Replacements in a nanobody designed against a clostridial DUF2922 domain-containing protein

Target, the DUF2922 domain-containing protein from Clostridia: MKVLEMIFTNQQGKNVTIRVREPKEGLTKAEVDAVMNLIVTKNIFTSNGGDLVAVKGSRIVDRIVTEF

Starting nanobody (numbered sequentially, like the target): QVQLQESGGGLVQAGGSLRLSCAASAASSDTFLMGWYRQAPGKERAAAAAAFDSGGTLAADSVKGRFTISRDNAKNTVYLQMNSLKPEDTAVYYCAAIVIRNRVEDYWGQGTQVTVSS

Co-folded model of the target and the binder:
């Protein structure tokens, strides 16, 4: 199962991670960066520590379970 | 161009409920995120709730437990169920979407008025 993690910094300087389960195939770094910039510049989300003010980074986490 | 069609606003007494709808003209596979924003008189626009195409949701603390966002990908429509409404919830509610095609773009509806009387 793949999870996209988008990592931001809030107004208190804390990291806030937005997780999107099963992101669409073919999603590029450029597209994710553009989405994250929109989230910041348009104030699309807030956190308990205030608005998201900066992009910190992103990653795809792919957990694979092999049973023996 | 993506068009967002909002409906469901109106006047309601405090403690009441409303359900907002927003249908997008784009395919649901291209519509990464849909959400609701509100702007009260004299205030800045603020996020209320949002839903990803894959099923995850986010909500502002001020509405958690009272507002529930859901999304029907077959109709590319997002719903905001607003319960236990307070006069402070009075605002114009805007639907917004982030669409990913050749480039990432955001689209906004024209807004629907929600008025909560005391």
């Amino acid at each position: 199962m793949k999870v996209l993690e988008m990592i931001f910094t809030n107004q208190q300087g804390k990291n806030v991670t937005i997780r999107v389960r099963e992101p669409k195939e073919g999603l590029t770094k450029a597209e994710v960066d553009a989405v994250m910039n929109l989230i910041v510049t348009k104030n699309i989300f807030t956190s308990n520590g205030g608005d998201l003010v900066a992009v910190k980074g992103s990653r795809i986490v792919d957990r694979i379970v092999t049973e023996f | 161009q993506v068009q967002l069609q909002e409906s469901g606003g109106g006047l309601v007494q405090a403690g009441g409920s409303l359900r907002l709808s927003c249908a997008a003209s784009a395919a649901s596979s291209d519509t990464f995120l849909m959400g609701w924003y509100r702007q009260a008189p004299g205030k800045e626009r603020a996020a209320a709730a949002a839903a990803f195409d894959s099923g995850g949701t986010l909500a502002a603390d001020s509405v958690k437990g009272r507002f529930t966002i859901s999304r029907d990908n077959a109709k590319n429509t997002v719903y905001l169920q607003m319960n236990s409404l307070k006069p402070e919830d009075t605002a114009v509610y805007y639907c917004a979407a982030i669409v990913i095609r050749n480039r990432v773009e955001d689209y906004w509806g024209q807004g629907t008025q929600v008025t909560v009387s005391s």

All structures and binding outcomes described here were computed, and none was measured.

The first mutant, F32W+F52V+I98L, altered the starting design at three hydrophobic contacts. Phe32 in CDR1 had touched target Val35, Phe52 in CDR2 target Ile18 and Val20, and Ile98 in CDR3 target Val35 and Ile44. It was a far poorer predicted binder than this parent sequence. No reliable pose emerged, so the individual replacements could not be judged.

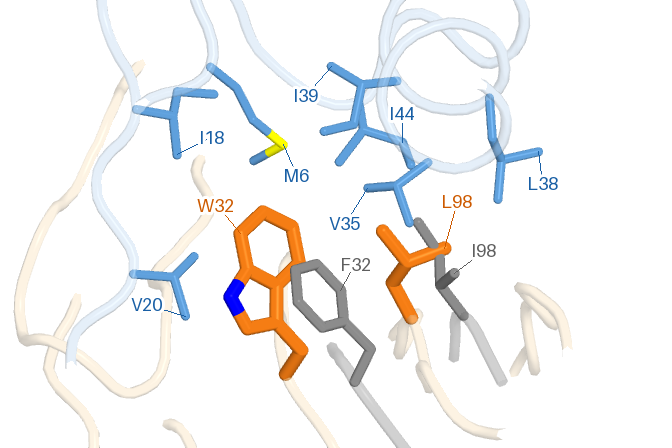
F32W and I98L with target Val35 and Ile44; old side chains are gray, new ones orange and target residues blue. These views use one predicted model apiece and draw its polar contacts as dashes; the text follows the consensus of the predictions, so the two can differ.

L33Y+G56L replaced CDR1 Leu33, which lay against target Phe45, and CDR2 Gly56, which had no stable contact. The calculation strongly disfavored the pair. The mutant could not be placed with confidence, leaving the cause unexplained.

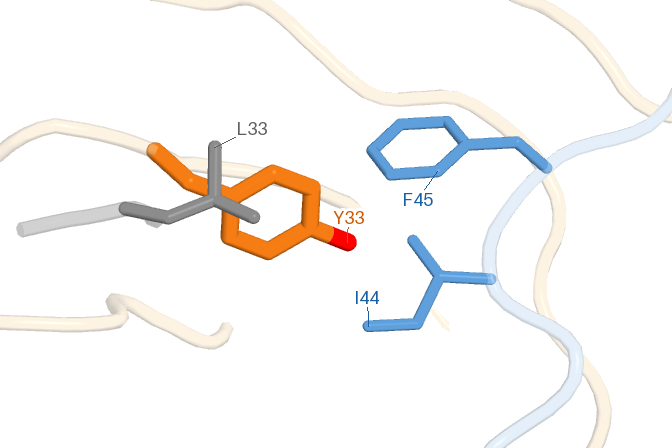
L33Y with target Ile44 and Phe45.

I100V+R103L+V104I changed CDR3. Ile100 had touched target Glu31 and Val35, Val104 had met both plus Ala34 and Leu38, and Arg103 had no steady partner. This was a much poorer predicted binder, without a dependable pose. The fit against the target helix may have been sensitive even to conservative changes in size.

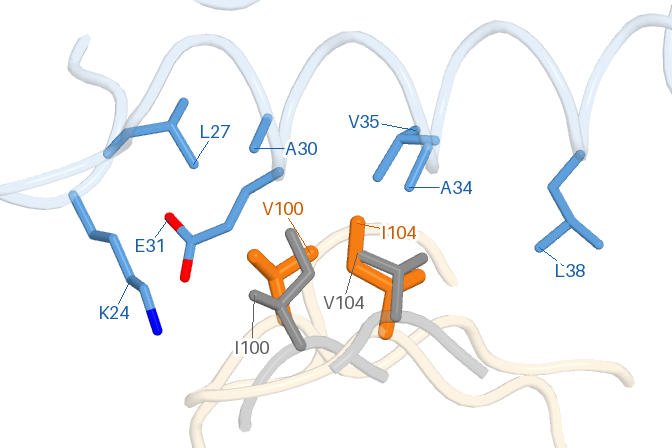
V104I and I100V with target Glu31, Ala34, Val35 and Leu38.

In S29T+F32Y, the CDR1 residues replaced were Ser29, which grazed target Lys24, and Phe32, which rested on target Val35. The mutant was heavily disfavored by the calculation, and its pose was uncertain. A hydroxyl at position 32 might have suited the nonpolar surroundings badly, although it was not tested alone.

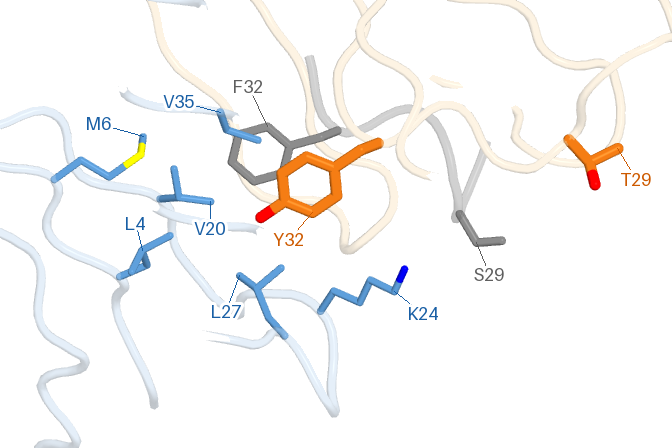
F32Y and S29T with target Lys24 and Val35.

S29Y+F52L+I100F involved all three CDRs: Ser29 near target Lys24, Phe52 on target Ile18 and Val20, and Ile100 on target Glu31 and Val35. A far poorer predicted binder resulted. No convincing complex was found to show whether the added or the removed rings mattered.

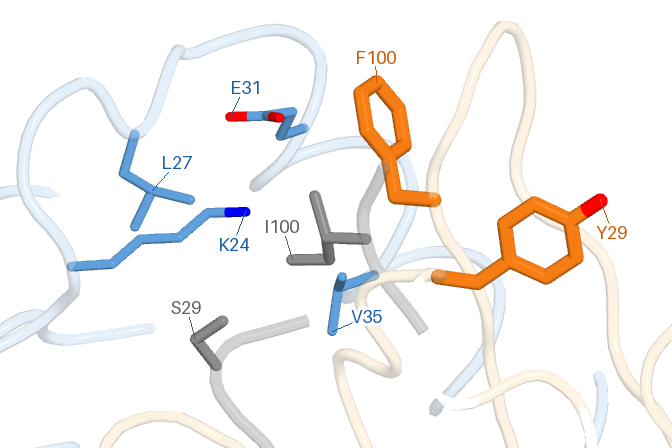
I100F and S29Y with target Lys24, Glu31 and Val35.

L33F+S54N replaced Leu33, the neighbor of target Phe45, and CDR2 Ser54, which hydrogen-bonded to the backbone of target Arg21. The calculation disfavored it by a wide margin. With no trustworthy pose, the contacts offered no explanation.

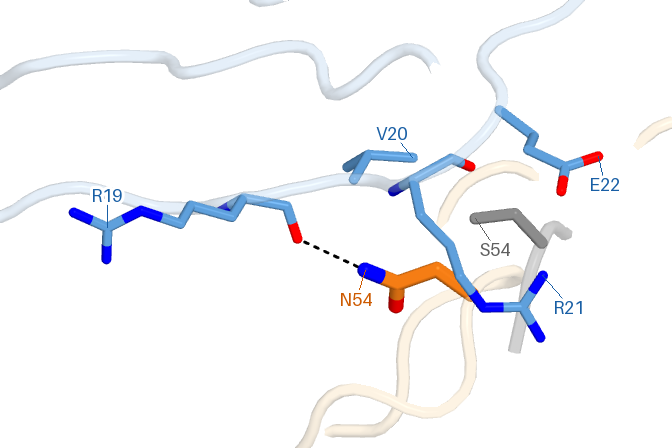
S54N with target Val20 and Arg21.

V104A+D106P acted on CDR3, where Val104 lay along the target helix from Glu31 to Leu38, and Asp106 touched target Leu38 and formed a salt bridge with Lys42. It was a much poorer predicted binder and lacked a credible pose. Alanine offered less packing surface, and proline may have distorted the loop.

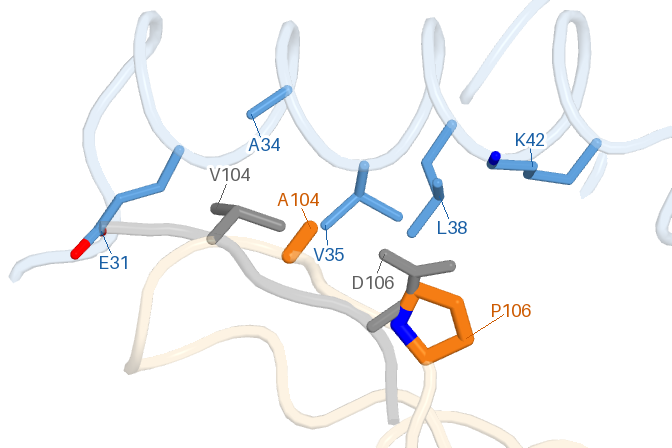
V104A and D106P with target Val35, Leu38 and Lys42.

L33Y+G55P+D106L replaced Leu33 beside target Phe45, the CDR2 residue Gly55, which had no stable contact, and Asp106 beside target Leu38 and Lys42. The calculation favored this mutant, and it became the parent sequence. Tyr33 reached target Ile44 as well as Phe45, Pro55 brushed Arg21, and Leu106 lay against Leu38 and Lys42 without the salt bridge. Binder Phe32 gained target Leu4 and Met6, and Ser54 now packed against target Arg21. Broader nonpolar packing, perhaps with a stiffer CDR2, seemed to outweigh the lost charge pair, but no single replacement could be credited. L33Y, disfavored earlier alongside G56L, was evidently acceptable in this combination.

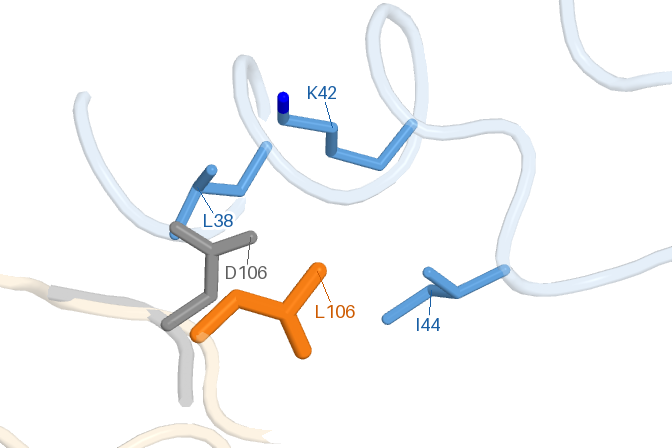
D106L with target Leu38, Lys42 and Ile44.

S54F+V104L enlarged Ser54, which packed against and hydrogen-bonded to target Arg21, and Val104, now on target Ala34 and Val35. The mutant was a far poorer predicted binder than the new parent sequence. It had no reliable pose; possibly leucine fitted the helix less well than valine.

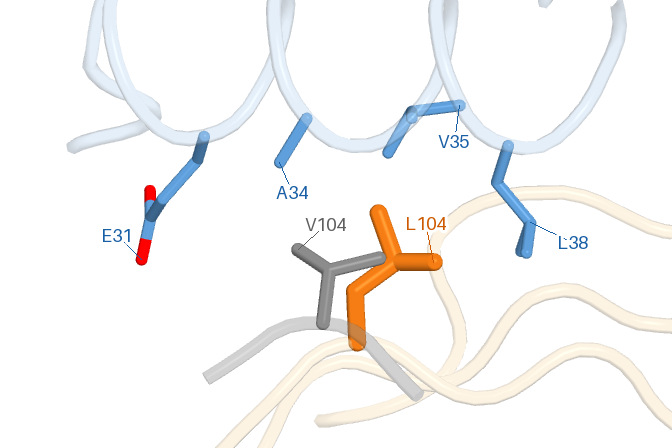
V104L with target Ala34, Val35 and Leu38.

Y33L+V104A reverted Tyr33, which touched target Ile44 and Phe45, and shortened Val104 on target Ala34 and Val35. The calculation disfavored it. Ala104 kept those partners, but Leu33 moved to target Val20. Binder Phe52 lost target Met6 and Val20, and Ser54 lost its hydrogen bond. New contacts from Ile98 to target Ile39 and Leu106 to target Ile44 apparently did not compensate for the weaker hold on the strands.

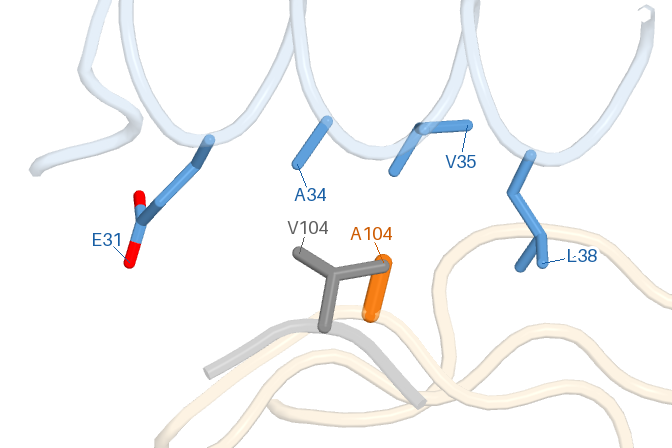
V104A with target Ala34 and Val35.

F32N+R101P+L106P replaced Phe32, set among target Leu4, Met6, Val20 and Val35; CDR3 Arg101, which grazed target Glu31; and Leu106, on target Leu38 and Lys42. This was a much poorer predicted binder, with no dependable pose. A polar amide in a hydrophobic patch and two prolines in CDR3 were both plausible liabilities.

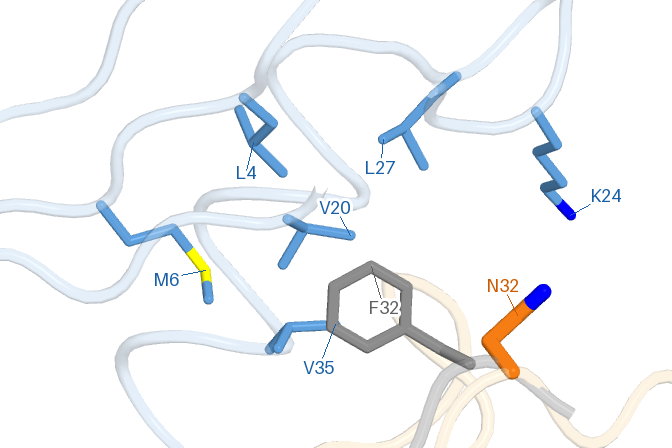
F32N, laid onto the earlier design's pose, with target Leu4, Met6, Val20 and Val35.

F32I+A50P+I98T changed Phe32 in that same patch, CDR2 Ala50 on target Phe45, and Ile98 on target Val35 and Ile44. It was strongly disfavored by the calculation and could not be placed reliably. Positions 32 and 98 both lost nonpolar surface, and proline may have disturbed the start of CDR2.

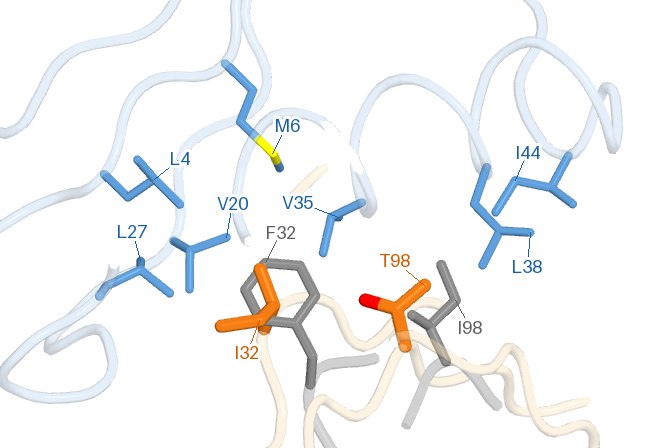
F32I and I98T with target Met6, Val35 and Ile44.

I100T+E105R+L106V altered CDR3 at Ile100, on target Glu31 and Val35; Glu105, marginally touching target Leu38; and Leu106, on target Leu38 and Lys42. The result was a far poorer predicted binder. Thr100 traded its packing for a hydrogen bond to target Lys24, Arg105 remained peripheral, and Val106 met target Leu38 and Ile44. Binder Phe52 lost target Met6. The hydrogen bond was probably a poor substitute for covering the helix.

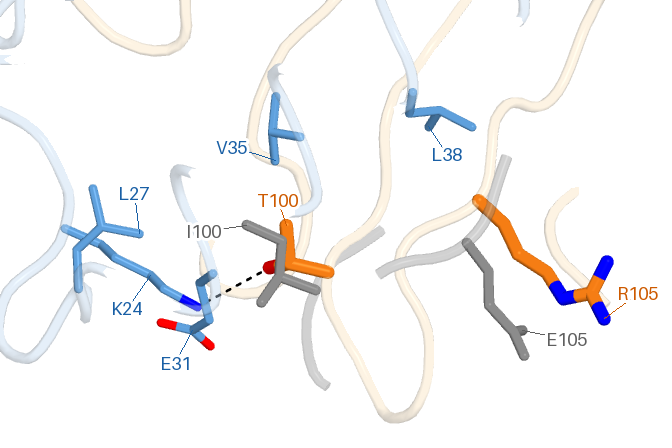
I100T and E105R with target Lys24, Glu31, Val35 and Leu38.

S54R+E105N replaced Ser54, bonded to the backbone of target Arg21, and Glu105, at the edge of target Leu38. The calculation rated it about level with the parent sequence, which was retained. Arg54 lay against target Lys24, and Asn105 still only brushed Leu38. Binder Tyr33 lost target Ile44, and Ala50 lost target Phe45. The serine's hydrogen bond thus appeared dispensable.

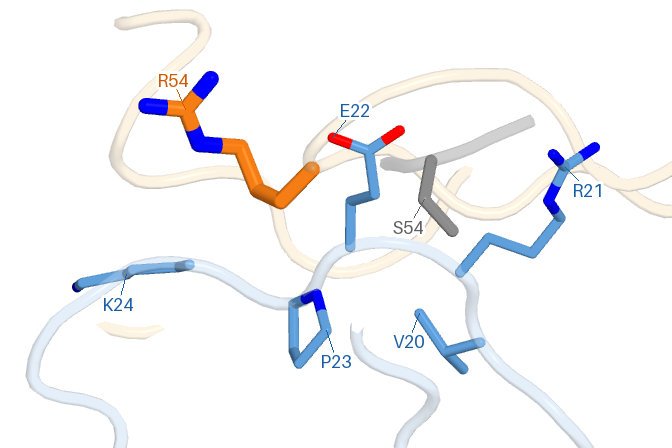
S54R with target Arg21 and Lys24.

F32I+Y33D removed adjacent CDR1 rings, Phe32 from target Leu4, Met6, Val20 and Val35, and Tyr33 from target Ile44 and Phe45. The calculation heavily disfavored the mutant and found no convincing pose. Reduced packing and a charge facing hydrophobic residues were likely contributors.

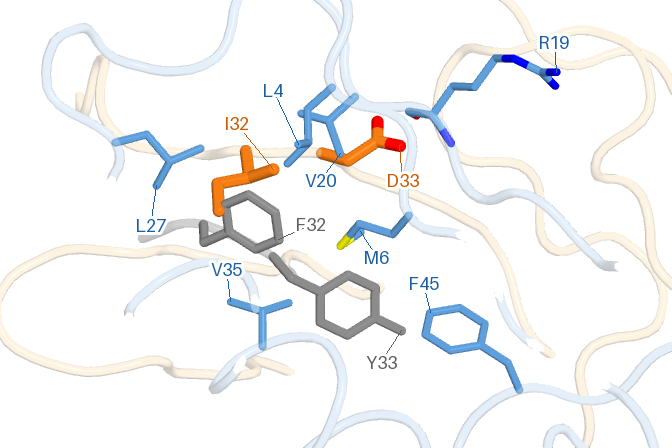
F32I and Y33D with target Met6, Val20, Val35 and Phe45.

F52P+S54L replaced Phe52, which touched target Met6, Ile18, Val20 and Phe45, and Ser54 at target Arg21. It was neither a clearly better nor a clearly poorer predicted binder, and was not carried forward. Pro52 made no stable contact, but Leu54 reached target Val20 and Phe45, seemingly taking over part of the ring's role. Binder Leu58 gained target Ser47 and Leu106 gained target Ile44, while Ala50 lost target Phe45.

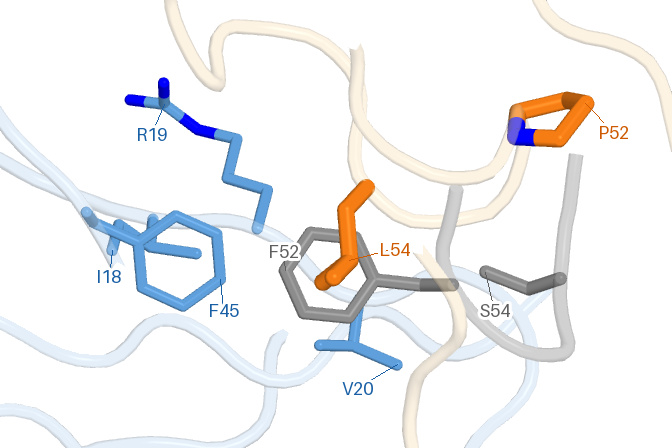
S54L and F52P with target Ile18, Val20 and Phe45, the old binder laid onto the new pose.

V99L+V104A+L106P changed CDR3 at Val99, which had no steady partner, Val104 on target Ala34 and Val35, and Leu106 on target Leu38 and Lys42. It was a much poorer predicted binder. As in the other Pro106 mutants, no reliable pose emerged, suggesting that proline was ill suited there.

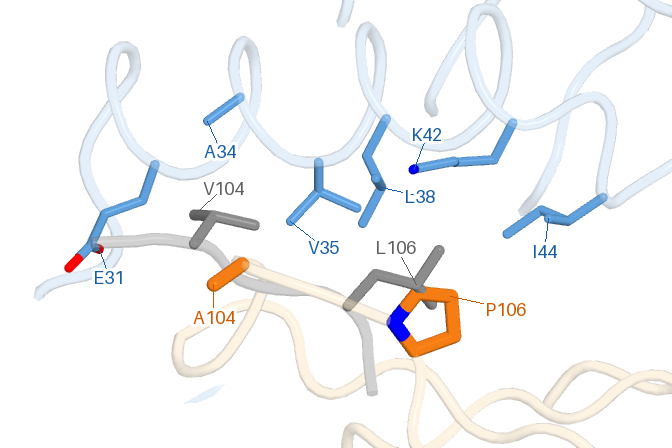
V104A and L106P with target Ala34, Val35, Leu38 and Lys42.

A50Y+G56L enlarged two CDR2 residues, Ala50 on target Phe45 and Gly56, which had no stable contact. This was a better predicted binder and became the parent sequence. Tyr50 kept Phe45 and hydrogen-bonded to the backbone of target Thr46, while Leu56 lay against target Arg19; binder Leu58 lost target Phe45. Both new side chains probably filled unused space, though their contributions were not separated. Tyr33 and Leu56, disfavored together in the starting design, now coexisted, so their effect apparently depended on the surrounding sequence.

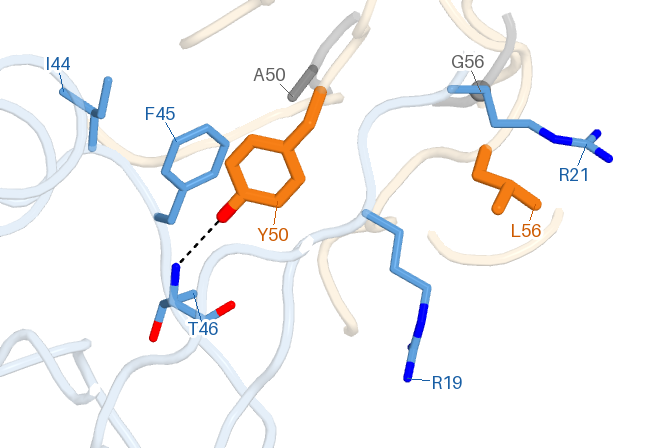
A50Y and G56L with target Arg19, Phe45 and Thr46.

F32L+F52Y replaced Phe32, on target Leu4, Met6 and Val35, and Phe52, on target Met6, Ile18, Val20 and Phe45. The calculation disfavored it. Leu32 touched target Val20 and Val35, and Tyr52 merely grazed target Arg21. Binder Asp53 gained a salt bridge with Arg21 and Ile100 reached target Lys24, but Pro55 lost target Arg21 and Leu58 lost target Ile18. The gains seemingly could not offset withdrawal from the hydrophobic strand surface.

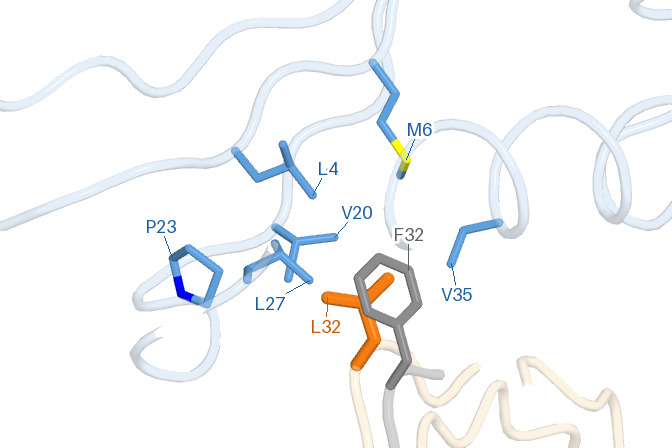
F32L with target Leu4, Met6, Val20 and Val35.

The best design overall carried L33Y+A50Y+G55P+G56L+D106L. It was a far better predicted binder than the starting nanobody, although its interface was modelled with only moderate confidence.

Final sequence: QVQLQESGGGLVQAGGSLRLSCAASAASSDTFYMGWYRQAPGKERAAAAYAFDSPLTLAADSVKGRFTISRDNAKNTVYLQMNSLKPEDTAVYYCAAIVIRNRVELYWGQGTQVTVSS

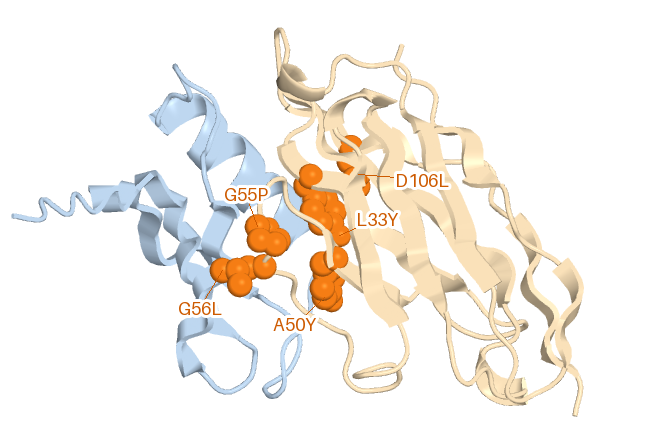
The final complex, with the target pale blue, the binder pale orange and side chains differing from the start as orange spheres.

For this target, the predictions favored broad hydrophobic coverage. Binder Phe32 and Phe52 covered the strands at target Leu4, Met6, Ile18 and Val20, with Pro55, Leu56 and Leu58 extending along Ile18 to Arg21. The loop at target Ile44 to Thr46 suited tyrosines: Tyr33 and Tyr50 lay against Phe45, and Tyr50 and framework Tyr37 hydrogen-bonded to the target backbone. The target helix suited branched aliphatic residues at binder Ile98, Ile100, Val104 and Leu106. Positions 54 and 105 allowed some variation, and the ring at 52 could be spared when Leu54 accompanied its loss.

The predictions argued against replacing Phe32, Ile98, Ile100 or Val104, introducing proline at 106, placing a charge at 33, or trading nonpolar packing for a salt bridge or hydrogen bond. Every mutant combined several replacements, so these preferences remained inferences.